The target was endoribonuclease YbeY.

Target sequence: MEVEVREPQWSDRLPHHQALIHRAVVAAYVFAGFSSEASSSDTTLISQAELSVVLANDTSVQALNKEYRGKDKPTNVLSFSTLDDPDEADLASQRGVLPLGDIVLSLETLISEANEQSKRLEDHFTHLLVHGVLHLLGYDHIEDDDALEMEGLEVEILNRLGVKNPYEFDGDRLFEGAIDE

Starting minibinder sequence: SLTSKQRLIMITMILFIIMANILVQNGASEKEKEELLEKIEAFFDKDGGKKYEEKKEKLIKLVKEIFNQQ

Modelled complex:
């Protein structure tokens, strides 16, 4: 797993972002794919996933959103899946490595949303990371049953991370334009 | 291009293979190995078991082969 800080203000606003990312990604990766009954250390599981987290800004995210999704506006998080066909999946299993992809976050949108929703910045950040990892794993919320499954996993993972259920009151607006495949 | 469902199944199969290798590497008990096989069954049963029966059977066979390397 790699972390790239493209917007320097991330270090000022979330000085513990490395630790938050590690905890959130490990929790989402282990809990979604496997129970915590995996007998290996979290380090062993993480070393077998190829994932990058890019701590960016509205300008960078807007450009990526326009280029890859045709939407000329910022958003809170974008995810870019690496596995795209069965032949790549076969190669990945032979290598014993899982190429998940990239998660790109915007600091300005994260801060604005946390303020608007009266959330701690760290809690909103953790939620976006878990949501992004679940998308890279193949979860979506297009159909109602799939949405209930994905949201249920998010709540469970976030609870283990000490983050309150973000869907508790009226969560139907949380990711209207947040993440796309 | 994979659908989200197809991608979830393929990623989850890879994760089970990785876990099987970790269990062998760590000298896991027969109980721990059986628990992994039970999780594989549960995953495919939840996702409409009959539709992906061939994938489930191939995965279980492969995981058992990994366990027998020891």
């Amino acid at each position: 797993m790699e972390v790239e800080v493209r917007e320097p203000q991330w270090s000022d606003r979330l000085p513990h972002h490395q630790a938050l990312i590690h905890r959130a990604v490990v929790a989402a990766y282990v809990f979604a794919g496997f129970s915590s009954e995996a007998s290996s250390s979290d380090t062993t599981l993480i070393s077998q996933a190829e994932l990058s987290v890019v701590l960016a800004n509205d300008t960078s995210v807007q450009a990526l959103n326009k280029e890859y999704r045709g939407k000329d506006k910022p958003t809170n998080v974008l995810s870019f899946s690496t596995l795209d066909d069965p032949d790549e999946a076969d190669l990945a299993s032979q290598r014993g490595v899982l190429p998940l992809g990239d998660i790109v976050l915007s600091l300005e949108t994260l801060i604005s949303e946390a303020n608007e929703q009266s959330k701690r910045l760290e809690d909103h950040f953790t939620h976006l990371l878990v949501h992004g990892v679940l998308h890279l794993l193949g979860y979506d919320h297009i159909e109602d049953d799939d949405a209930l499954e994905m949201e249920g996993l998010e709540v469970e993972i976030l609870n283990r991370l000490g983050v309150k259920n973000p869907y508790e009151f009226d969560g139907d607006r949380l990711f209207e334009g947040a993440i796309d495949e | 291009s994979l659908t989200s469902k197809q991608r979830l199944i393929m990623i989850t199969m890879i994760l089970f293979i990785i876990m099987a290798n970790i269990l062998v590497q760590n000298g896991a008990s027969e109980k721990e190995k059986e628990e992994l096989l039970e999780k594989i069954e549960a995953f495919f049963d939840k996702d409409g078991g009959k539709k992906y029966e061939e994938k489930k059977e191939k995965l279980i066979k492969l995981v058992k082969e990994i366990f027998n390397q020891q």

All structures and binding outcomes below came from computational prediction, and none was measured.

## Design 1: L8M, I18A, E32K

The starting binder served as the parent. In its first helix, Leu8 lay against target Gly138 and Tyr139, and Ile18 against target Gln48 and Gly96. Glu32, in the second helix, had no consistent partner.

With L8M, I18A and E32K, predicted affinity was lower, and the parent was kept. The complex could not be modelled reliably, so lost packing from the short alanine is only a possible cause.

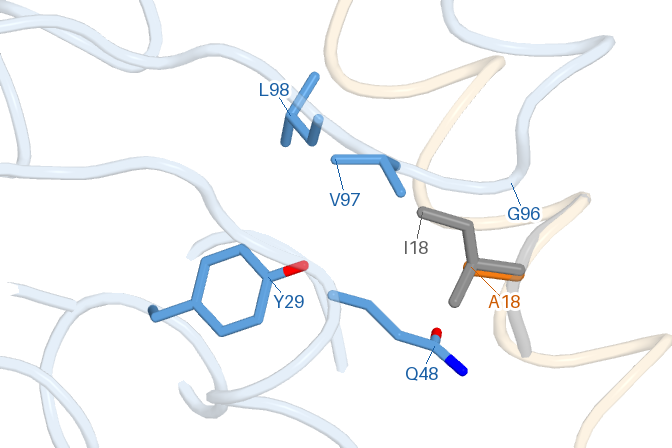
I18A overlaid on the parent's pose near target Gln48 and Gly96, with the old side chain gray, the new one orange and target residues blue. Only one of the repeated predictions is pictured each time, with dashes for its possible hydrogen bonds; the text counts only contacts that most of the models share.

## Design 2: S4T, L8M, I11F

Here L8M was combined with S4T and I11F. Binder Ser4 had hydrogen-bonded to target Asp140, while Ile11 sat among the target's Leu83, Leu98 and Leu137.

The set was predicted to be harmless but brought no gain, and it was not adopted. Its placement was uncertain, leaving open how the larger phenylalanine was accommodated.

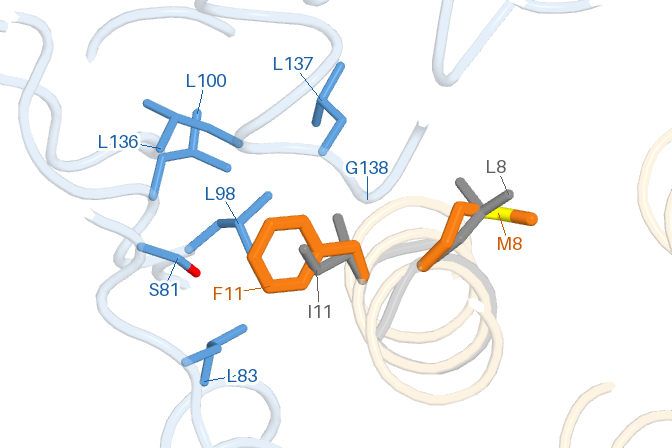
I11F and L8M overlaid on the parent's pose near target Leu83, Leu98, Leu137 and Gly138.

## Design 3: R7A, E35D, K46P

R7A removed an arginine that hydrogen-bonded to target Ser81 and formed a salt bridge with target Glu181. In the binder's second helix, E35D changed a residue outside the interface, and K46P one that only grazed target Glu149.

The design scored below the parent and was dropped. No dependable model emerged. Losing the arginine's interactions could have mattered, as could proline's tendency to disrupt helices.

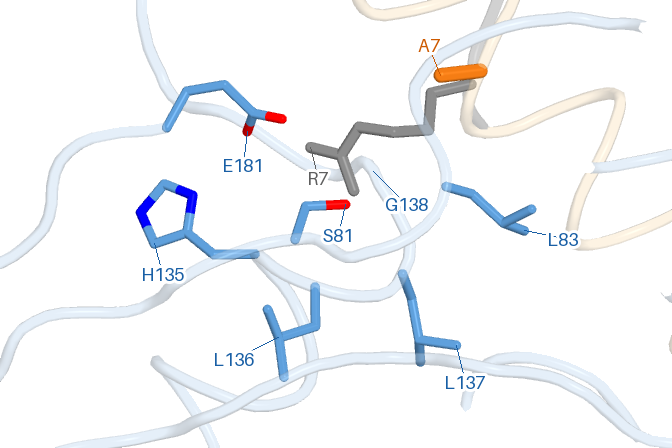
R7A overlaid on the parent's pose near target Ser81 and Glu181.

## Design 4: I11M, I14L, F16D

These substitutions altered the binder's hydrophobic face: I11M at the target's leucine cluster, I14L beside target Ala89 and Leu98, and F16D where the ring had met target Phe34.

Together they were predicted to be harmful, and the parent stayed. The new contacts could not be resolved. A charge beside an aromatic ring was a plausible cost, though it was not tested alone.

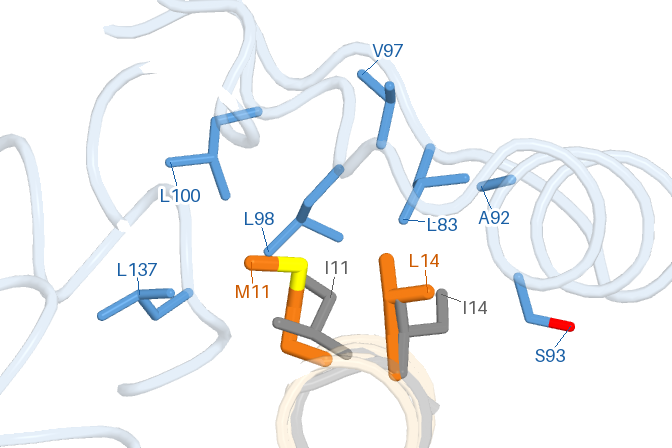
I11M and I14L overlaid on the parent's pose near target Leu83, Leu98 and Leu137.

## Design 5: I11T, I18K, E32D

I11T put a polar side chain at the same leucine cluster, and I18K put a charged one where isoleucine had met target Gln48 and Gly96. E32D lay off the interface.

Predicted affinity was essentially unchanged, and the parent was retained. Binder Thr11 touched target Leu98 and Leu137 and hydrogen-bonded to the latter's backbone. Binder Lys18 lay along target Leu45 and hydrogen-bonded to Gln48 and the Gly96 backbone. These bonds may have offset the lost hydrophobic surface.

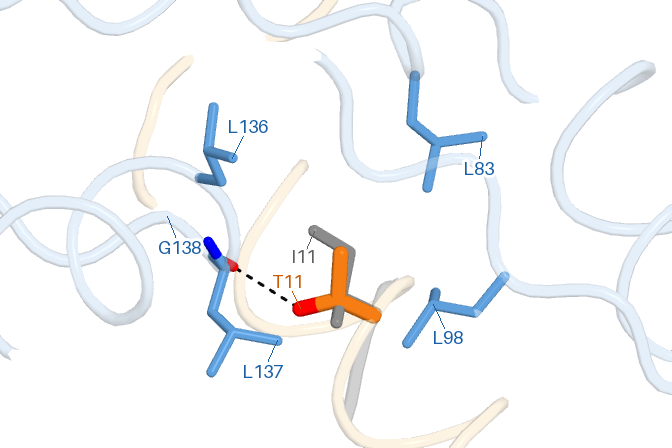
I11T with target Leu83, Leu98 and Leu137.

## Design 6: I11L, I18N

The same binder isoleucines were changed again, by I11L among the target leucines and I18N beside target Gln48 and Gly96.

This pair scored below the parent and was discarded. Without a trustworthy structure the cause remained unclear, although asparagine may have lacked the reach of lysine or the nonpolar bulk of isoleucine.

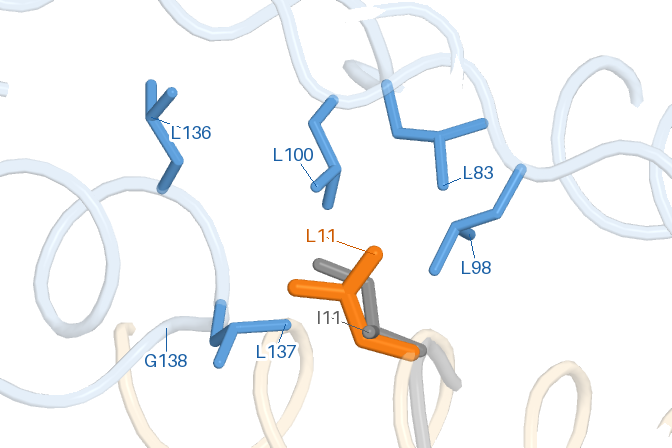
I11L overlaid on the parent's pose near target Leu83, Leu98 and Leu137.

## Design 7: M13R, I18L

M13R replaced a first-helix methionine with no regular target partner. I18L changed the branching of the side chain next to target Gln48 and Gly96.

Predicted affinity was higher, and this design became the parent. Binder Arg13 formed a salt bridge with target Asp90, while Leu18 kept the earlier contacts and added target Leu45. Binder Leu15 also reached that leucine, and Met19 reached target Ser41. The charge pair was a likely contributor, but its effect could not be separated from the packing changes.

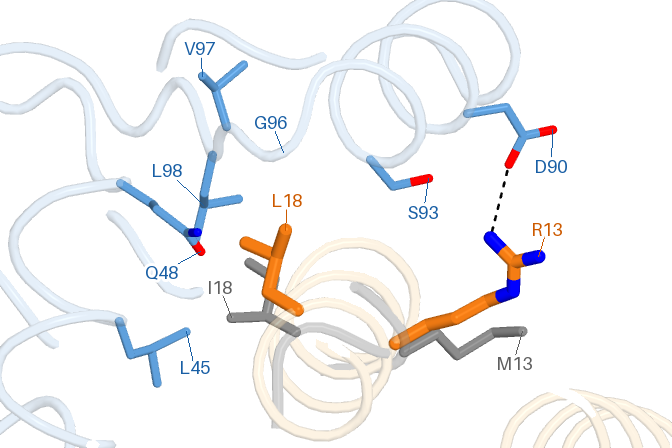
I18L and M13R with target Leu45, Gln48, Asp90 and Gly96.

## Design 8: L15A, L18I, D47H

L15A shortened a side chain that touched target Tyr29, Phe34, Leu45 and Leu98. L18I restored isoleucine near target Leu45, Gln48 and Gly96, and D47H replaced a second-helix residue without a lasting contact.

The combination was predicted to be helpful and was carried forward. Binder Ala15 still met target Tyr29 and Leu98, Ile18 settled against target Leu45, Gly96, Val97 and Leu98, and His47 touched target Tyr139. Binder Ile14 gained target Ala92 and Pro99, though Arg7 lost a salt bridge to target Asp84. The smaller alanine may have let the helix seat more snugly.

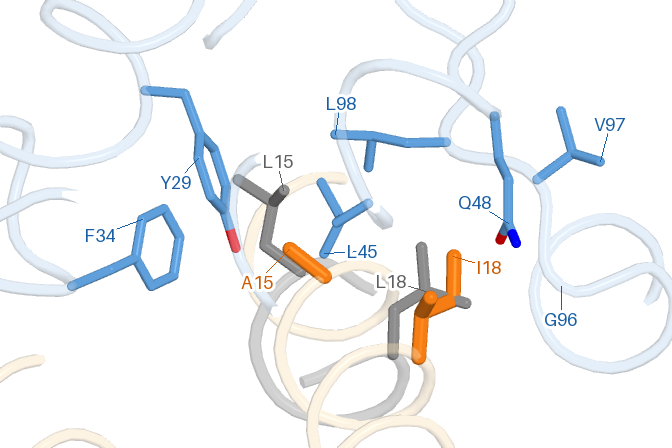
L18I and L15A with target Tyr29, Leu45, Val97 and Leu98.

## Design 9: M19E, K39H

Binder Met19 had rested against target Ser41, Asp42 and Leu45, and binder Lys39 had hydrogen-bonded to target Ser35.

With M19E and K39H, the design scored far below the parent and was set aside. Its binding geometry was unreliable, so repulsion between the glutamate and target Asp42 was only a tentative explanation.

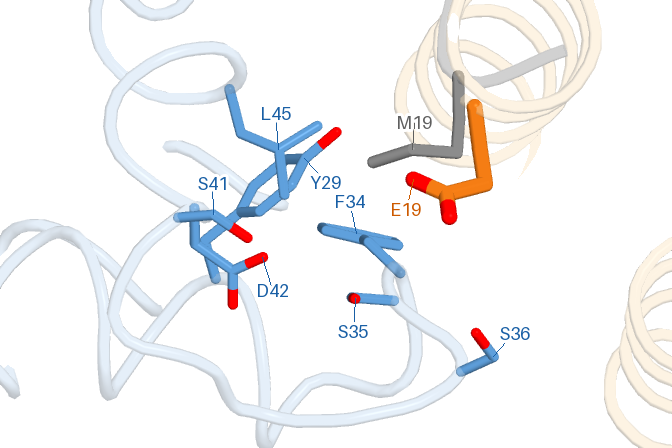
M19E with target Ser41, Asp42 and Leu45.

## Design 10: T12F

The single substitution T12F placed an aromatic ring in the binder's first helix, where threonine had not consistently reached the target.

Predicted affinity was much higher, making this the new parent. Binder Phe12 nestled among target Tyr29, Ala32, Gly33 and Leu137, probably covering a largely nonpolar patch that threonine had left vacant. Among other shifts, binder Lys39 gained a hydrogen bond to target Ser39 and a salt bridge with target Asp42, and binder Ser4 bonded to the target's Gly138 backbone.

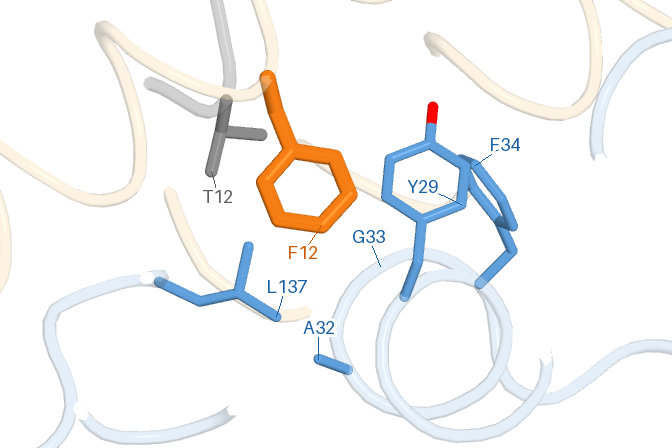
T12F with target Tyr29, Ala32, Gly33 and Leu137.

## Design 11: M19E, K39H

M19E and K39H were tried again on the Phe12 parent. Here binder Met19 touched target Ser41 and Leu45, and Lys39 engaged target Phe34, Ser39 and Asp42.

This time the pair was predicted to be harmless, though it was not kept. Binder Glu19 hydrogen-bonded to target Tyr29, Ser41 and the Asp42 backbone, despite lying near that aspartate's negative charge. Binder His39 touched target Phe34 and bonded to Ser36. Anchoring by binder Phe12 may have let the interface absorb changes it had not tolerated before.

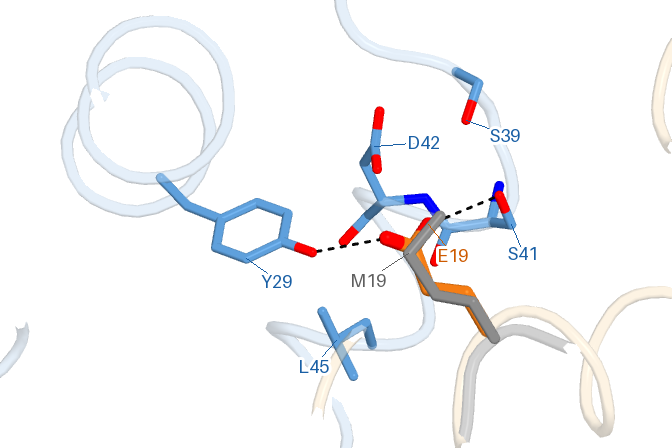
M19E with target Tyr29, Ser41, Asp42 and Leu45.

## Design 12: F12N, F16V

F12N removed the binder ring lying among target Tyr29, Ala32, Gly33 and Leu137, and F16V removed the one against target Phe34.

Predicted affinity fell sharply, and the parent stood. Binder Asn12 touched only target Phe34, and Val16 had no stable partner. The vacated patch probably explained much of the loss, with the second substitution possibly adding to it.

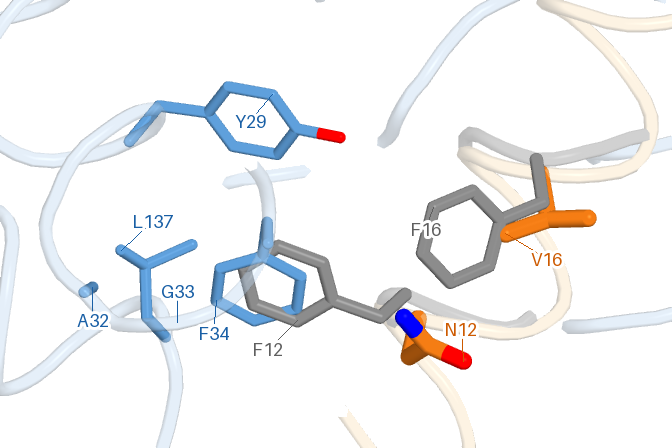
F12N and F16V with target Tyr29, Ala32, Gly33, Phe34 and Leu137.

## Design 13: F16Q, M19E

F16Q and M19E put polar groups where binder Phe16 had met target Phe34, and Met19 had met target Ser41 and Leu45.

The design scored below the parent and was not retained. Binder Gln16 hydrogen-bonded to the target's Phe34 backbone, and Glu19 bonded to target Tyr29 and Ser41, again near Asp42. Binder Phe12 lost touch with target Tyr29. Since this parent had tolerated M19E alongside K39H, lost aromatic packing at position 16 seemed the likelier cause.

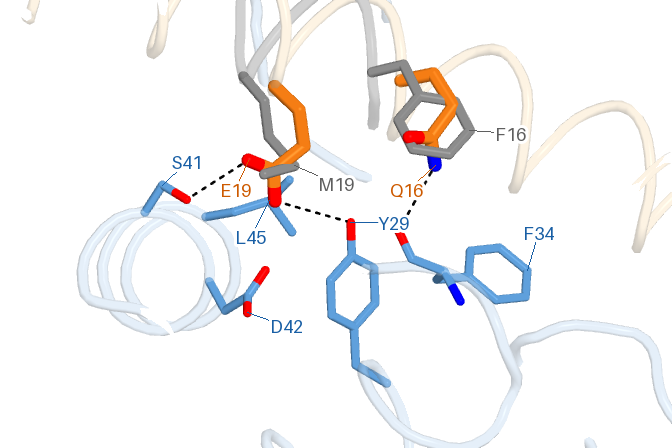
M19E and F16Q with target Tyr29, Phe34, Ser41 and Asp42.

## Design 14: S4R, F12V

S4R replaced a serine that hydrogen-bonded to target Asp140 and the Gly138 backbone. F12V put a smaller hydrophobic residue at the patch between target Tyr29 and Leu137.

The pair was predicted to be very harmful and was dropped. Binder Arg4 hydrogen-bonded to target Tyr139 and formed a salt bridge with Glu149, but binder Val12 reached only target Phe34. As with asparagine, the patch was abandoned, suggesting that position 12 needed size as well as hydrophobicity.

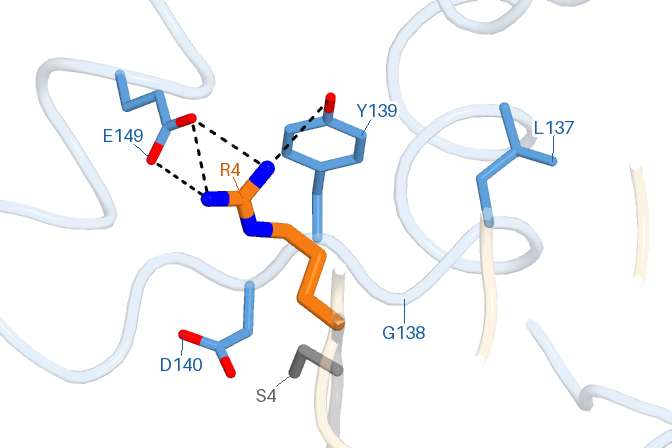
S4R with target Gly138, Tyr139, Asp140 and Glu149.

## Design 15: I18L, I22E, K39H

I18L altered the residue facing target Leu45, Gly96, Val97 and Leu98, and I22E the one against target Thr44. K39H replaced the lysine engaging target Phe34, Ser39 and Asp42.

Predicted affinity was lower, so the parent remained. Binder Leu18 stayed well packed, but Glu22 only brushed target Ser47. Binder His39 kept target Phe34 and bonded to the Ser35 backbone. The salt bridges to target Asp42 and Asp90 both disappeared. Because leucine at 18 and histidine at 39 had each been tolerated before, I22E was the leading suspect.

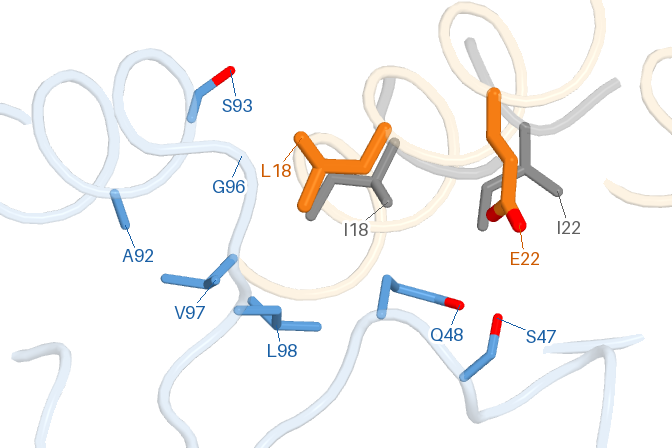
I18L and I22E with target Ser47, Gln48, Gly96, Val97 and Leu98.

## Design 16: N21R

N21R lengthened a first-helix side chain that had made no persistent contact with the target.

The design scored level with the parent and was not adopted. Binder Arg21 hydrogen-bonded to the target's Ser93 backbone, while Ile14 lost target Leu83. A bond at the rim, where water competes, may simply have been worth little.

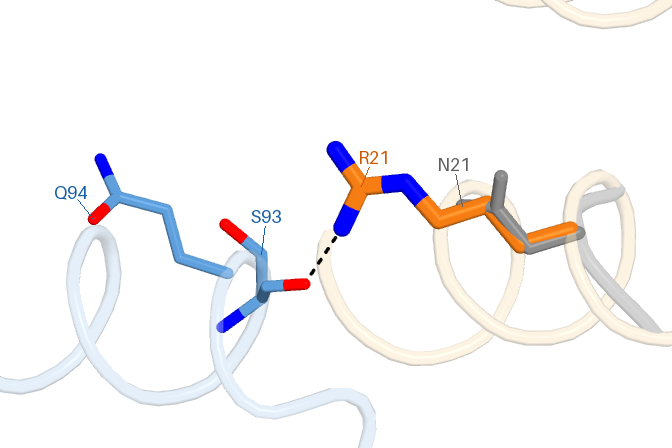
N21R with target Ser93 and Gln94.

## The resulting binder

Design 10 was the best overall, with predicted affinity far above the start and a confidently modelled interface. It carried T12F, M13R, L15A and D47H, with position 18 back at isoleucine.

Final sequence: SLTSKQRLIMIFRIAFIIMANILVQNGASEKEKEELLEKIEAFFDKHGGKKYEEKKEKLIKLVKEIFNQQ

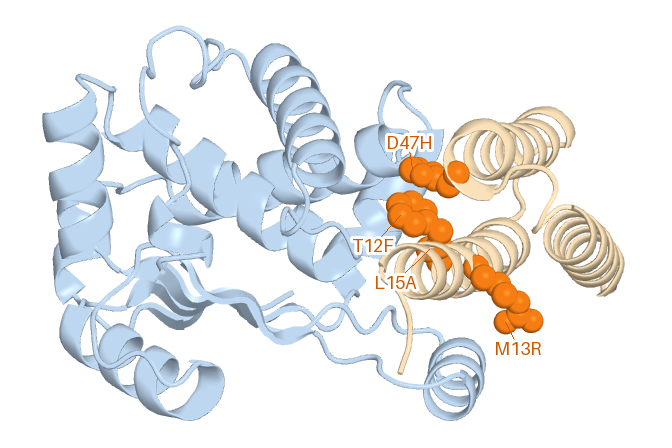
The final complex, with the target pale blue, the binder pale orange and side chains that differ from the start as orange spheres.

## What the predictions favored

The predictions favored a largely hydrophobic face on the binder's first helix. The clearest preference was a large aromatic residue at position 12, spanning target Tyr29, Ala32, Gly33 and Leu137. Binder Leu8, Met10, Ile11, Ile14 and Ile18 covered the surface around target Leu45, Leu83, Leu98 and Leu137. Combined substitutions gave weaker support for a small residue at binder position 15, a ring at 16 against target Phe34, and nonpolar side chains at 19 and 22.

Around this core, the best model paired binder Arg7, Arg13 and Lys39 with target Asp84, Asp90 and Asp42, respectively, and binder Ser4 with target Asp140. Positive charges suited this acidic rim, although extra polar contacts did not assure a gain.

The predictions argued against shrinking binder Phe12 and, less directly, against removing the Phe16 ring, placing alanine or asparagine at 18, or introducing glutamate at 22 or proline in the second helix. Glutamate at 19, near target Asp42, was risky: it was tolerated only when the binder had both Phe12 and Phe16.